Substitutions in a nanobody directed at an actinomycete alpha/beta hydrolase

The target is an alpha/beta hydrolase from Actinomycetes, possibly a single domain of the full protein. The site comprises a strand, the helices beside it and nearby loops. All structures and binding outcomes here are computed predictions, with no experimental measurement behind them.

Target sequence: MIQRKDVQFRADGAVQLRGWLFLPDGPGPHPAITMAHGYAAAKEHGLEPFARAFAESGFVVLVHDHRGFGASDGRPRQDVDPWRQIADWRRATSFLESLPEV

Starting nanobody sequence: QVQLVESGGGLVQAGGSLRLACIASGRLSDDYMDAWFRQAPGKEREFVAAIDWSGSQTYYGESVKGRFTISRDNAKNTVYLQMNRLKPEDTAVYFCAAMDIRPGRKILILEPPFWGQGTQVTVSS

Here is the predicted structure of the unmutated complex.
């Protein structure tokens, strides 16, 4: 069974974003997928089985909480900032690119 | 902005079948993932199945694998969920979801989903 790992990575404004990393079995390098709950989807659960399905198909998968939500830093809480979220997506992709498995 | 409308829900006896449809309109991206999720009373929404825009890659939740089949008809902008050998545990509101993909060579970004309104499936014993 693919393990869910808690991870964090630095984002703009001294914010740490936190999420789950799923590493596929087998030798790398692997393609990667990154995803997160949208603010409307933050009330929805079920992303873990979805992420596992991709990881079982050979992807490294990162699921992060957006700034201000869940386990991620950021204030005010539950505030959606689309421009900062765009920058946060770039940080998520950079985190994945830094992994030896990608 | 994409709009999604589910249909095909209803009441069915255990062991029976239903086919759900999700009709999309207003889609602007050429690369996307469509999915079904479900939410039973008192439970969190859970992943059921997903399919990419080409139809070549499909993904299933463990609880439905082998019983449910996701497919698509791009000429009709419709995604289907064929549900066979239904169990009372499959009773839920079923939601379709669409996630735009920002493609790359190694890293795909799945944009947060747009959701349909849901369709009720009730499986009686």
């Amino acid at each position: 069974m693919i393990q869910r790992k808690d991870v964090q990575f630095r984002a703009d404004g001294a914010v740490q974003l936190r999420g789950w990393l799923f590493l596929p079995d087998g030798p790398g390098p692997h393609p990667a997928i990154t995803m997160a709950h949208g603010y409307a989807a933050a009330k929805e659960h079920g992303l873990e089985p979805f992420a596992r399905a991709f990881a079982e198909s050979g992807f490294v998968v990162l699921v992060h909480d957006h700034r201000g939500f869940g386990a991620s830093d950021g204030r005010p809480r539950q505030d959606v900032d689309p421009w900062r979220q765009i920058a946060d997506w770039r940080r998520a992709t950079s985190f994945l690119e830094s992994l030896p498995e990608v | 902005q994409v709009q999604l409308v589910e249909s095909g829900g209803g009441l069915v006896q255990a062991g029976g079948s239903l086919r759900l449809a999700c009709i999309a309109s207003g889609r602007l991206s050429d690369d996307y993932m469509d999915a079904w999720f479900r939410q039973a009373p008192g439970k969190e929404r859970e992943f059921v199945a997903a399919i990419d825009w080409s139809g070549s890659q499909t993904y299933y939740g463990e609880s439905v694998k082998g019983r449910f089949t996701i497919s698509r008809d791009n000429a009709k902008n419709t995604v289907y969920l064929q549900m066979n050998r239904l169990k009372p545990e499959d009773t839920a509101v079923y939601f379709c979801a669409a996630m735009d993909i920002r493609p790359g060579r190694k890293i795909l970004i799945l944009e947060p989903p747009f959701w349909g309104q849901g369709t009720q499936v009730t499986v009686s014993s």

Residues are numbered sequentially along each chain, without an antibody numbering scheme. Substitutions are always in the binder. Each trial modifies the baseline, the best design so far, and is carried forward only if it improves on it.

Trial 1. The predicted effect of glutamine 57 to arginine, glycine 104 to threonine and lysine 106 to arginine is an improvement in binding. In CDR3, Lys106 pairs with target Ala32 backbone to backbone, whereas Arg106 hydrogen-bonds to the backbone of target Val102. Arg57 and Thr104, at previously unengaged positions, graze target Phe59 and Thr93 respectively. Arginine's long reach plausibly helps, but no substitution is isolated. All three enter the baseline.

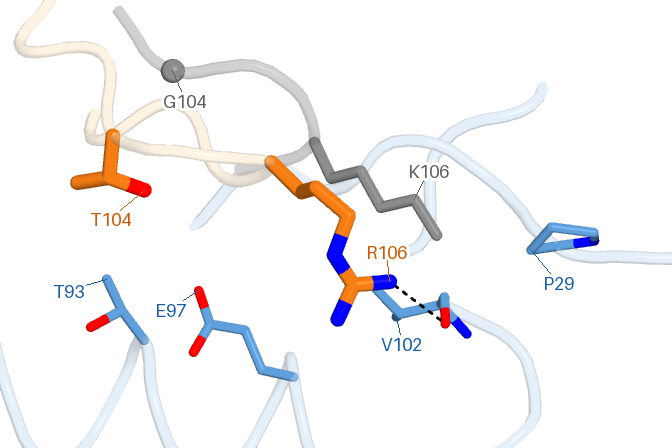
Lysine 106 to arginine and glycine 104 to threonine near target Pro29, Thr93, Glu97 and Val102, with old side chains gray, new ones orange and target residues blue. Each close-up shows one of several predicted models, with close polar atoms joined by dashes; the text goes by what most predictions agree on, which may be fewer bonds.

Trial 2. For methionine 99 to tyrosine with aspartate 100 to lysine, the computed verdict is favorable. Tyr99 in CDR3 lies against target Phe50, as methionine does, and binder Ala50 joins that contact. Position 100 has no stable contact in either form. Aromatic packing may suit Phe50, although the charge reversal could also contribute. Both substitutions are retained.

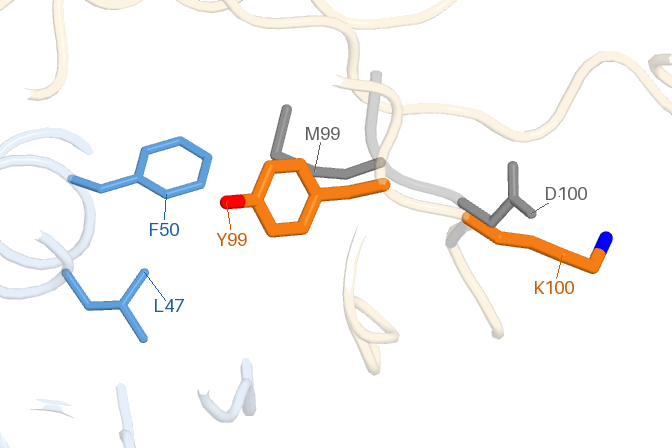
Methionine 99 to tyrosine and aspartate 100 to lysine, with target Leu47 and Phe50.

Trial 3. With isoleucine 107 to lysine and leucine 108 to phenylalanine, predicted binding is greatly diminished. In the baseline, Ile107 rests against target Ala32, Thr93, Leu96 and Glu97, while Leu108 pairs with the target strand at Ala32 and Thr34. The variant cannot be placed reliably. A charge in the partly nonpolar recess around Ile107 is a possible cause.

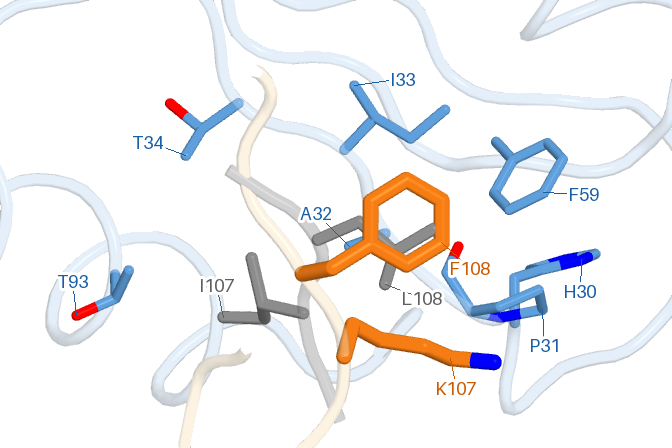
Isoleucine 107 to lysine and leucine 108 to phenylalanine, overlaid on the baseline pose near target Ala32, Ile33, Thr34, Phe59 and Thr93.

Trial 4. The effect of alanine 50 to lysine and arginine 102 to alanine on modelled binding is roughly neutral. Position 50 in CDR2 leaves target Phe50, and position 102 loses its marginal contact with target Trp89. The pose shifts: binder Met33 and Phe47 give up packing, while binder Phe37 and Arg45 meet target Pro49. These changes may offset one another. The baseline stands.

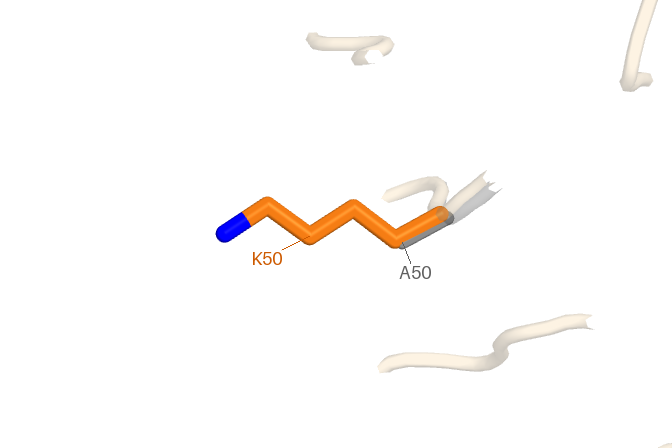
Alanine 50 to lysine, with the old binder overlaid on the new pose and no target residue near enough to draw.

Trial 5. For tyrosine 99 to histidine, arginine 102 to lysine and leucine 110 to phenylalanine, the predicted verdict is unfavorable. His99 still meets target Phe50, and Lys102 makes no lasting contact. Phe110 keeps leucine's nonpolar partners, target Ile33, Met35, Phe50 and Phe54. However, binder Tyr59 loses target Phe54 and Ser57, suggesting that extra bulk at 110 may displace neighboring packing.

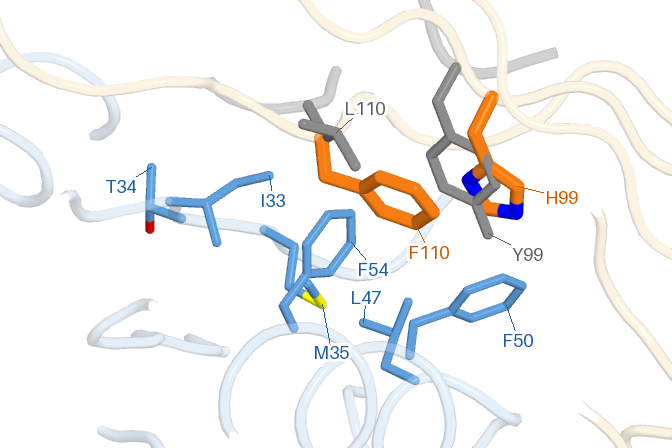
Leucine 110 to phenylalanine and tyrosine 99 to histidine, with target Ile33, Met35, Phe50 and Phe54.

Trial 6. With arginine 106 to methionine and isoleucine 107 to lysine, predicted binding falls sharply. No dependable pose emerges. Methionine's side chain cannot donate a hydrogen bond to target Val102, and lysine again brings charge toward target Leu96. Lys107 is shared with trial 3, which implicates it without isolating it.

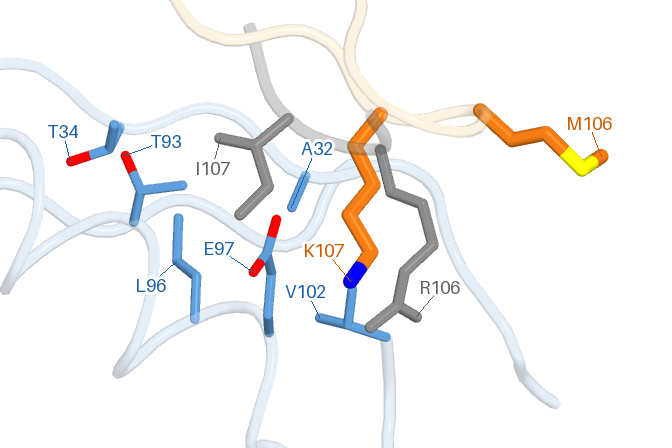
Isoleucine 107 to lysine and arginine 106 to methionine, with target Ala32, Thr93, Leu96, Glu97 and Val102.

Trial 7. The computed effect of tyrosine 59 to phenylalanine, leucine 108 to phenylalanine and isoleucine 109 to lysine is a reduction in binding. Binder Phe59 preserves tyrosine's contacts with target Ala53, Phe54 and Ser57. Phe108 keeps the strand pairing and trades target Ile33 for target Phe59. Lys109 retains target Thr34 and Trp89 but loses Thr93, so this surface may prefer a branched nonpolar side chain.

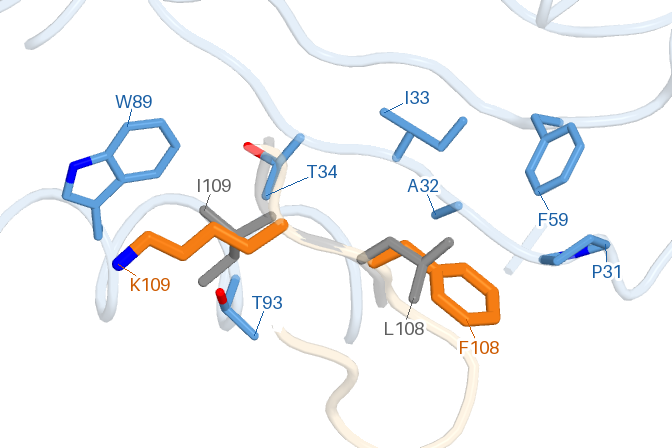
Leucine 108 to phenylalanine and isoleucine 109 to lysine, with target Ile33, Thr34, Phe59, Trp89 and Thr93.

Trial 8. For tyrosine 59 to tryptophan, arginine 106 to phenylalanine and leucine 108 to histidine, the modelled verdict is strongly unfavorable. The variant's placement is uncertain, so its contacts cannot be read. It enlarges the ring against target Phe54, removes the side chain that bonds to target Val102 and adds polarity beside target Ile33. Any of these could matter.

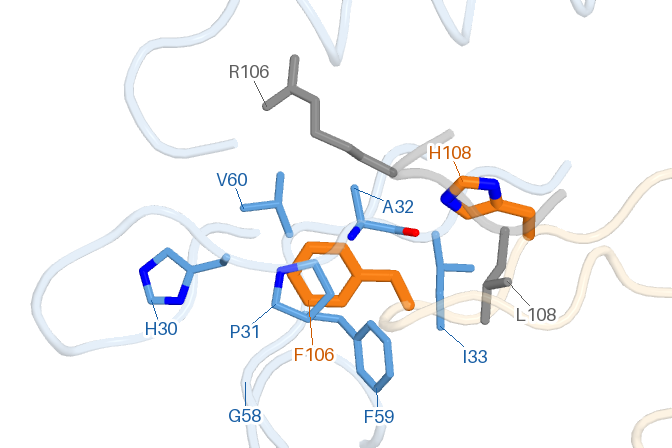
Arginine 106 to phenylalanine and leucine 108 to histidine, overlaid on the baseline pose near target Pro31, Ala32, Ile33 and Phe59.

Trial 9. With methionine 33 to leucine and leucine 108 to phenylalanine, predicted binding is enhanced. Leu33 in CDR1 touches target Phe50 as well as methionine's partner, Phe54. Phe108 maintains the strand pairing and exchanges target Ile33 for target Phe59. Both plausibly improve nonpolar packing, which suggests that the losses in trials 3 and 7 arise from the substitutions accompanying Phe108. Both join the baseline.

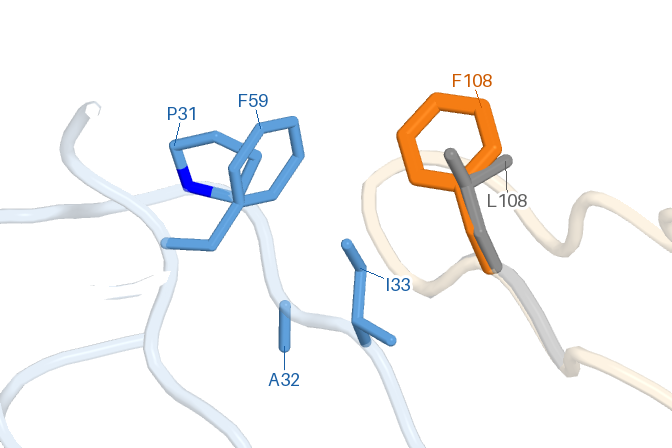
Leucine 108 to phenylalanine, with target Pro31, Ala32, Ile33 and Phe59.

Trial 10. The effect of arginine 105 to glycine and glutamate 111 to threonine on predicted binding is about neutral. Neither original CDR3 residue engages the target consistently, nor does Gly105, and Thr111 only brushes target Trp89. These side chains appear peripheral, and neither substitution is kept.

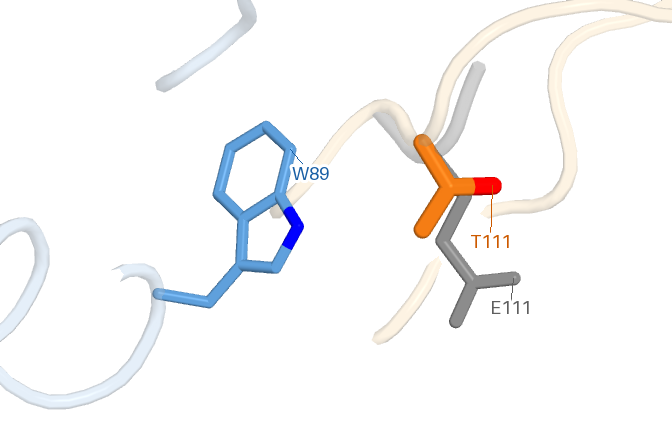
Glutamate 111 to threonine, with target Trp89.

Trial 11. For glycine 55 to asparagine with serine 56 to glycine, the computed verdict is unfavorable. Neither CDR2 position holds a contact before or after, so contacts do not explain the result. Moving a glycine might alter the loop's preferred shape.

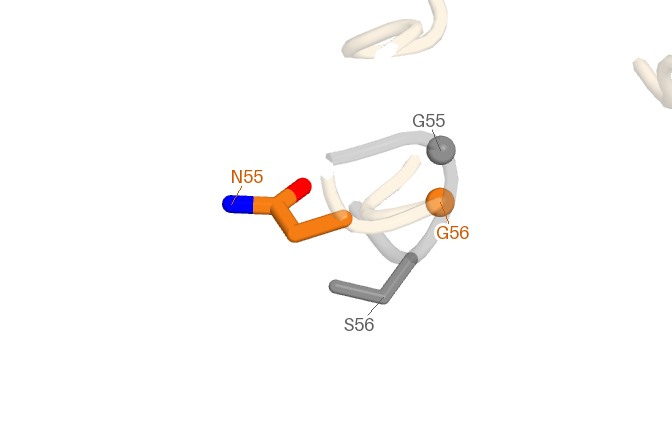
Glycine 55 to asparagine and serine 56 to glycine, with no target residue near enough to draw.

Trial 12. With tyrosine 59 to isoleucine and arginine 102 to asparagine, modelled binding is greatly diminished. Ile59 keeps target Ala53, Phe54 and Ser57, but binder Leu33 loses target Phe50 and binder Phe47 loses target Pro49. Asn102 gives up the light touch on target Trp89. Because trial 4 tolerates the removal of Arg102, losing the tyrosine ring is the likelier cause.

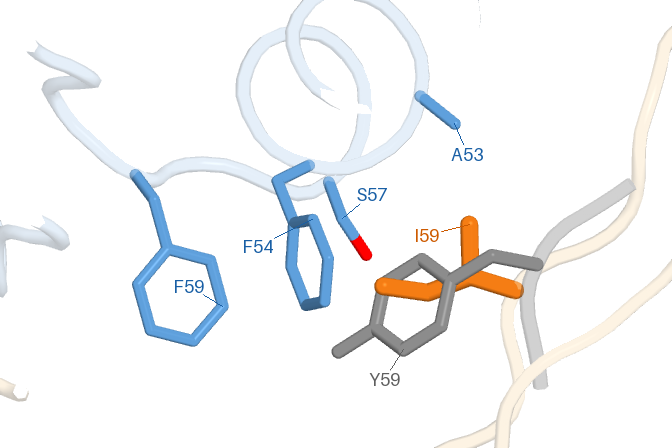
Tyrosine 59 to isoleucine, with target Ala53, Phe54, Ser57 and Phe59.

Trial 13. The predicted effect of arginine 57 to isoleucine and arginine 106 to glycine is a large reduction in binding. Ile57 drops a marginal contact with target Phe59. In this baseline, Arg106 lies against target Pro29 and hydrogen-bonds to the backbones of Ala32 and Val102, whereas Gly106 merely grazes Ala32. Losing that anchor probably dominates.

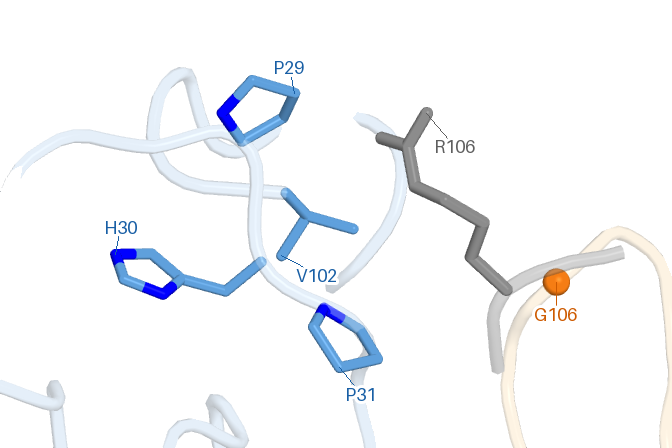
Arginine 106 to glycine, with target Pro29, His30, Pro31 and Val102.

Trial 14. For arginine 57 to tyrosine, phenylalanine 108 to valine and proline 112 to arginine, the modelled verdict is unfavorable. Val108 preserves the strand pairing, but neither it nor Tyr57 reaches target Phe59. Arg112 meets target Tyr39 in place of proline's faint contacts with His66 and Trp89. Valine may be too short to supply the packing that phenylalanine provides.

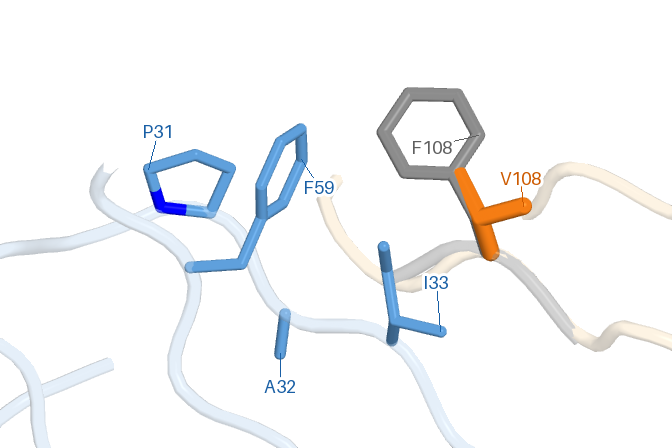
Phenylalanine 108 to valine, with target Pro31, Ala32, Ile33 and Phe59.

Trial 15. With arginine 57 to glutamate, isoleucine 107 to proline and proline 112 to aspartate, predicted binding drops steeply. Glu57 is disengaged, and Asp112 only skims target Ala36 and Gly38. Pro107 keeps isoleucine's partners, yet neighboring Arg106 loses its hydrogen bonds to target Ala32 and Val102. Proline's constrained backbone may distort this stretch of CDR3.

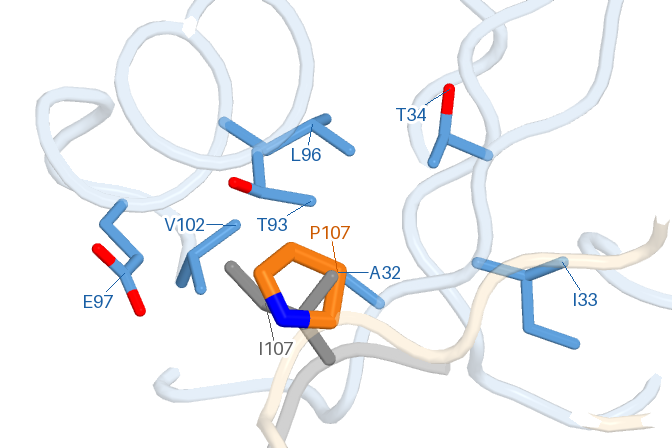
Isoleucine 107 to proline, with target Ala32, Thr93, Leu96, Glu97 and Val102.

Trial 16. The computed effect of leucine 110 to glutamine and proline 112 to valine is a large reduction in binding. Gln110 retains the backbone bond to target Thr34 but loses Phe54, and places a polar amide among target Ile33, Met35 and Phe50. Val112 settles against target Gly38. The cost of burying that amide is a likely explanation.

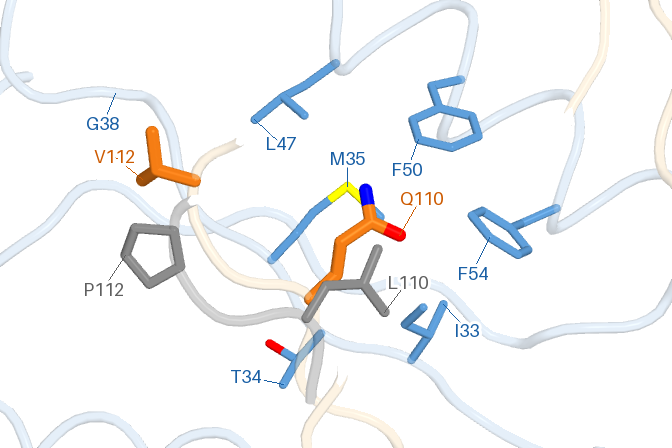
Leucine 110 to glutamine and proline 112 to valine, with target Ile33, Met35, Gly38, Phe50 and Phe54.

Trial 17. For tyrosine 59 to histidine with arginine 106 to leucine, the predicted verdict is strongly unfavorable. His59 keeps target Phe54 and hydrogen-bonds to Ser57, but loses Ala53. Leu106 keeps the backbone bond to target Ala32 while giving up Pro29 and Val102. The new hydrogen bond apparently cannot offset these losses.

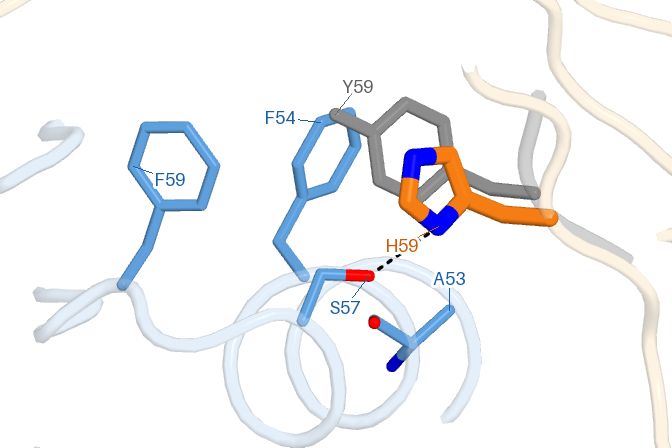
Tyrosine 59 to histidine, with target Ala53, Phe54, Ser57 and Phe59.

Trial 18. With arginine 106 to lysine, isoleucine 107 to methionine and phenylalanine 108 to tyrosine, modelled binding is diminished. Met107 and Tyr108 reproduce their predecessors' contacts. Lys106 still pairs with target Ala32 and touches Val102, but lacks the Val102 hydrogen bond and the Pro29 contact. As in trial 1, this suggests that arginine offers more than positive charge.

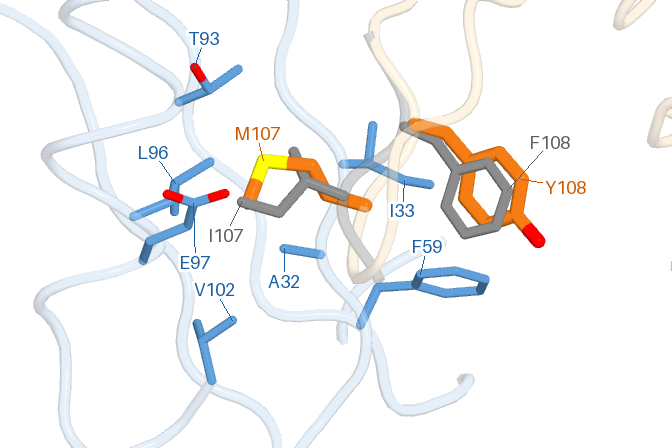
Isoleucine 107 to methionine and phenylalanine 108 to tyrosine, with target Ala32, Phe59, Thr93, Leu96 and Glu97.

Trial 19. The effect of leucine 33 to glycine and arginine 106 to glutamate on predicted binding is a large reduction. Gly33 abandons target Phe50 and Phe54. Glu106 loses arginine's hydrogen bonds and sits beside target Glu97, where repulsion is expected. The pose shifts, and binder Phe47 leaves target Pro49 and Phe50. A new salt bridge from binder Glu44 to target Arg52 seems insufficient compensation.

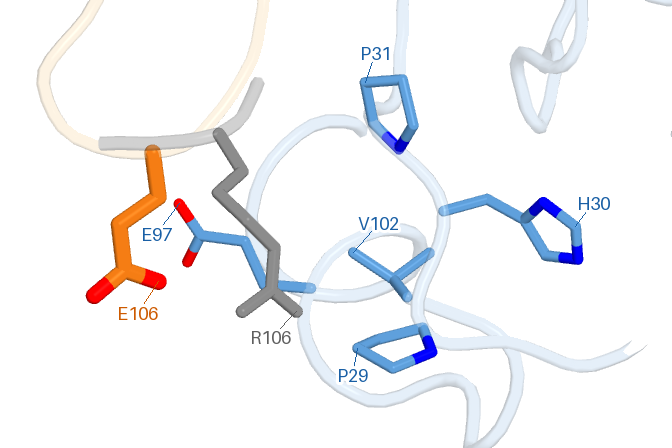
Arginine 106 to glutamate, with target Pro29, Pro31, Glu97 and Val102.

The best design comes from trial 9 and carries Leu33, Arg57, Tyr99, Lys100, Thr104, Arg106 and Phe108. Its interface is modelled with confidence, and it is predicted to bind far better than the starting nanobody.

Final sequence: QVQLVESGGGLVQAGGSLRLACIASGRLSDDYLDAWFRQAPGKEREFVAAIDWSGSRTYYGESVKGRFTISRDNAKNTVYLQMNRLKPEDTAVYFCAAYKIRPTRRIFILEPPFWGQGTQVTVSS

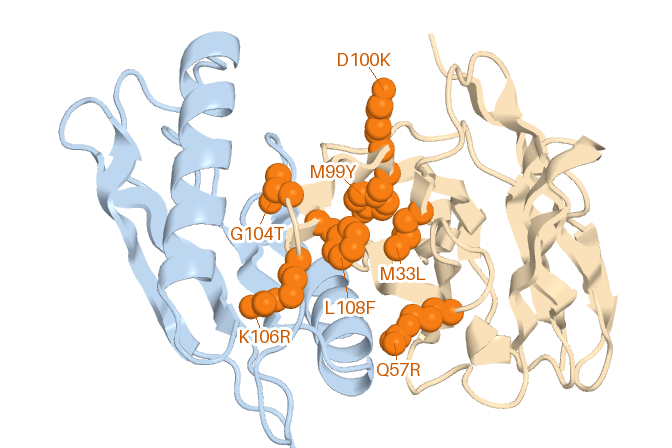
The final complex, with the target pale blue, the binder pale orange and side chains that differ from the start as orange spheres.

The predictions favor a binder whose CDR3 pairs with the target strand at Ala32 and Thr34, through the backbone of positions 106, 108 and 110. They prefer arginine at 106 to reach target Val102, isoleucine at 107 and 109 against the helix bearing target Trp89, Thr93 and Leu96, and phenylalanine at 108 against target Phe59. Leucine at 110 fits among target Ile33, Met35, Phe50 and Phe54. Binder Leu33, Phe37, Phe47, Tyr59 and Tyr99 add nonpolar and aromatic cover over the helix bearing target Phe50 and Phe54.

The predictions disfavor replacing Arg106 or Tyr59, placing lysine at 107 or 109, proline at 107, or a polar or bulkier residue at 110, and shrinking the side chains at 33 or 108. Because every trial combines substitutions, these preferences for individual positions remain inferences.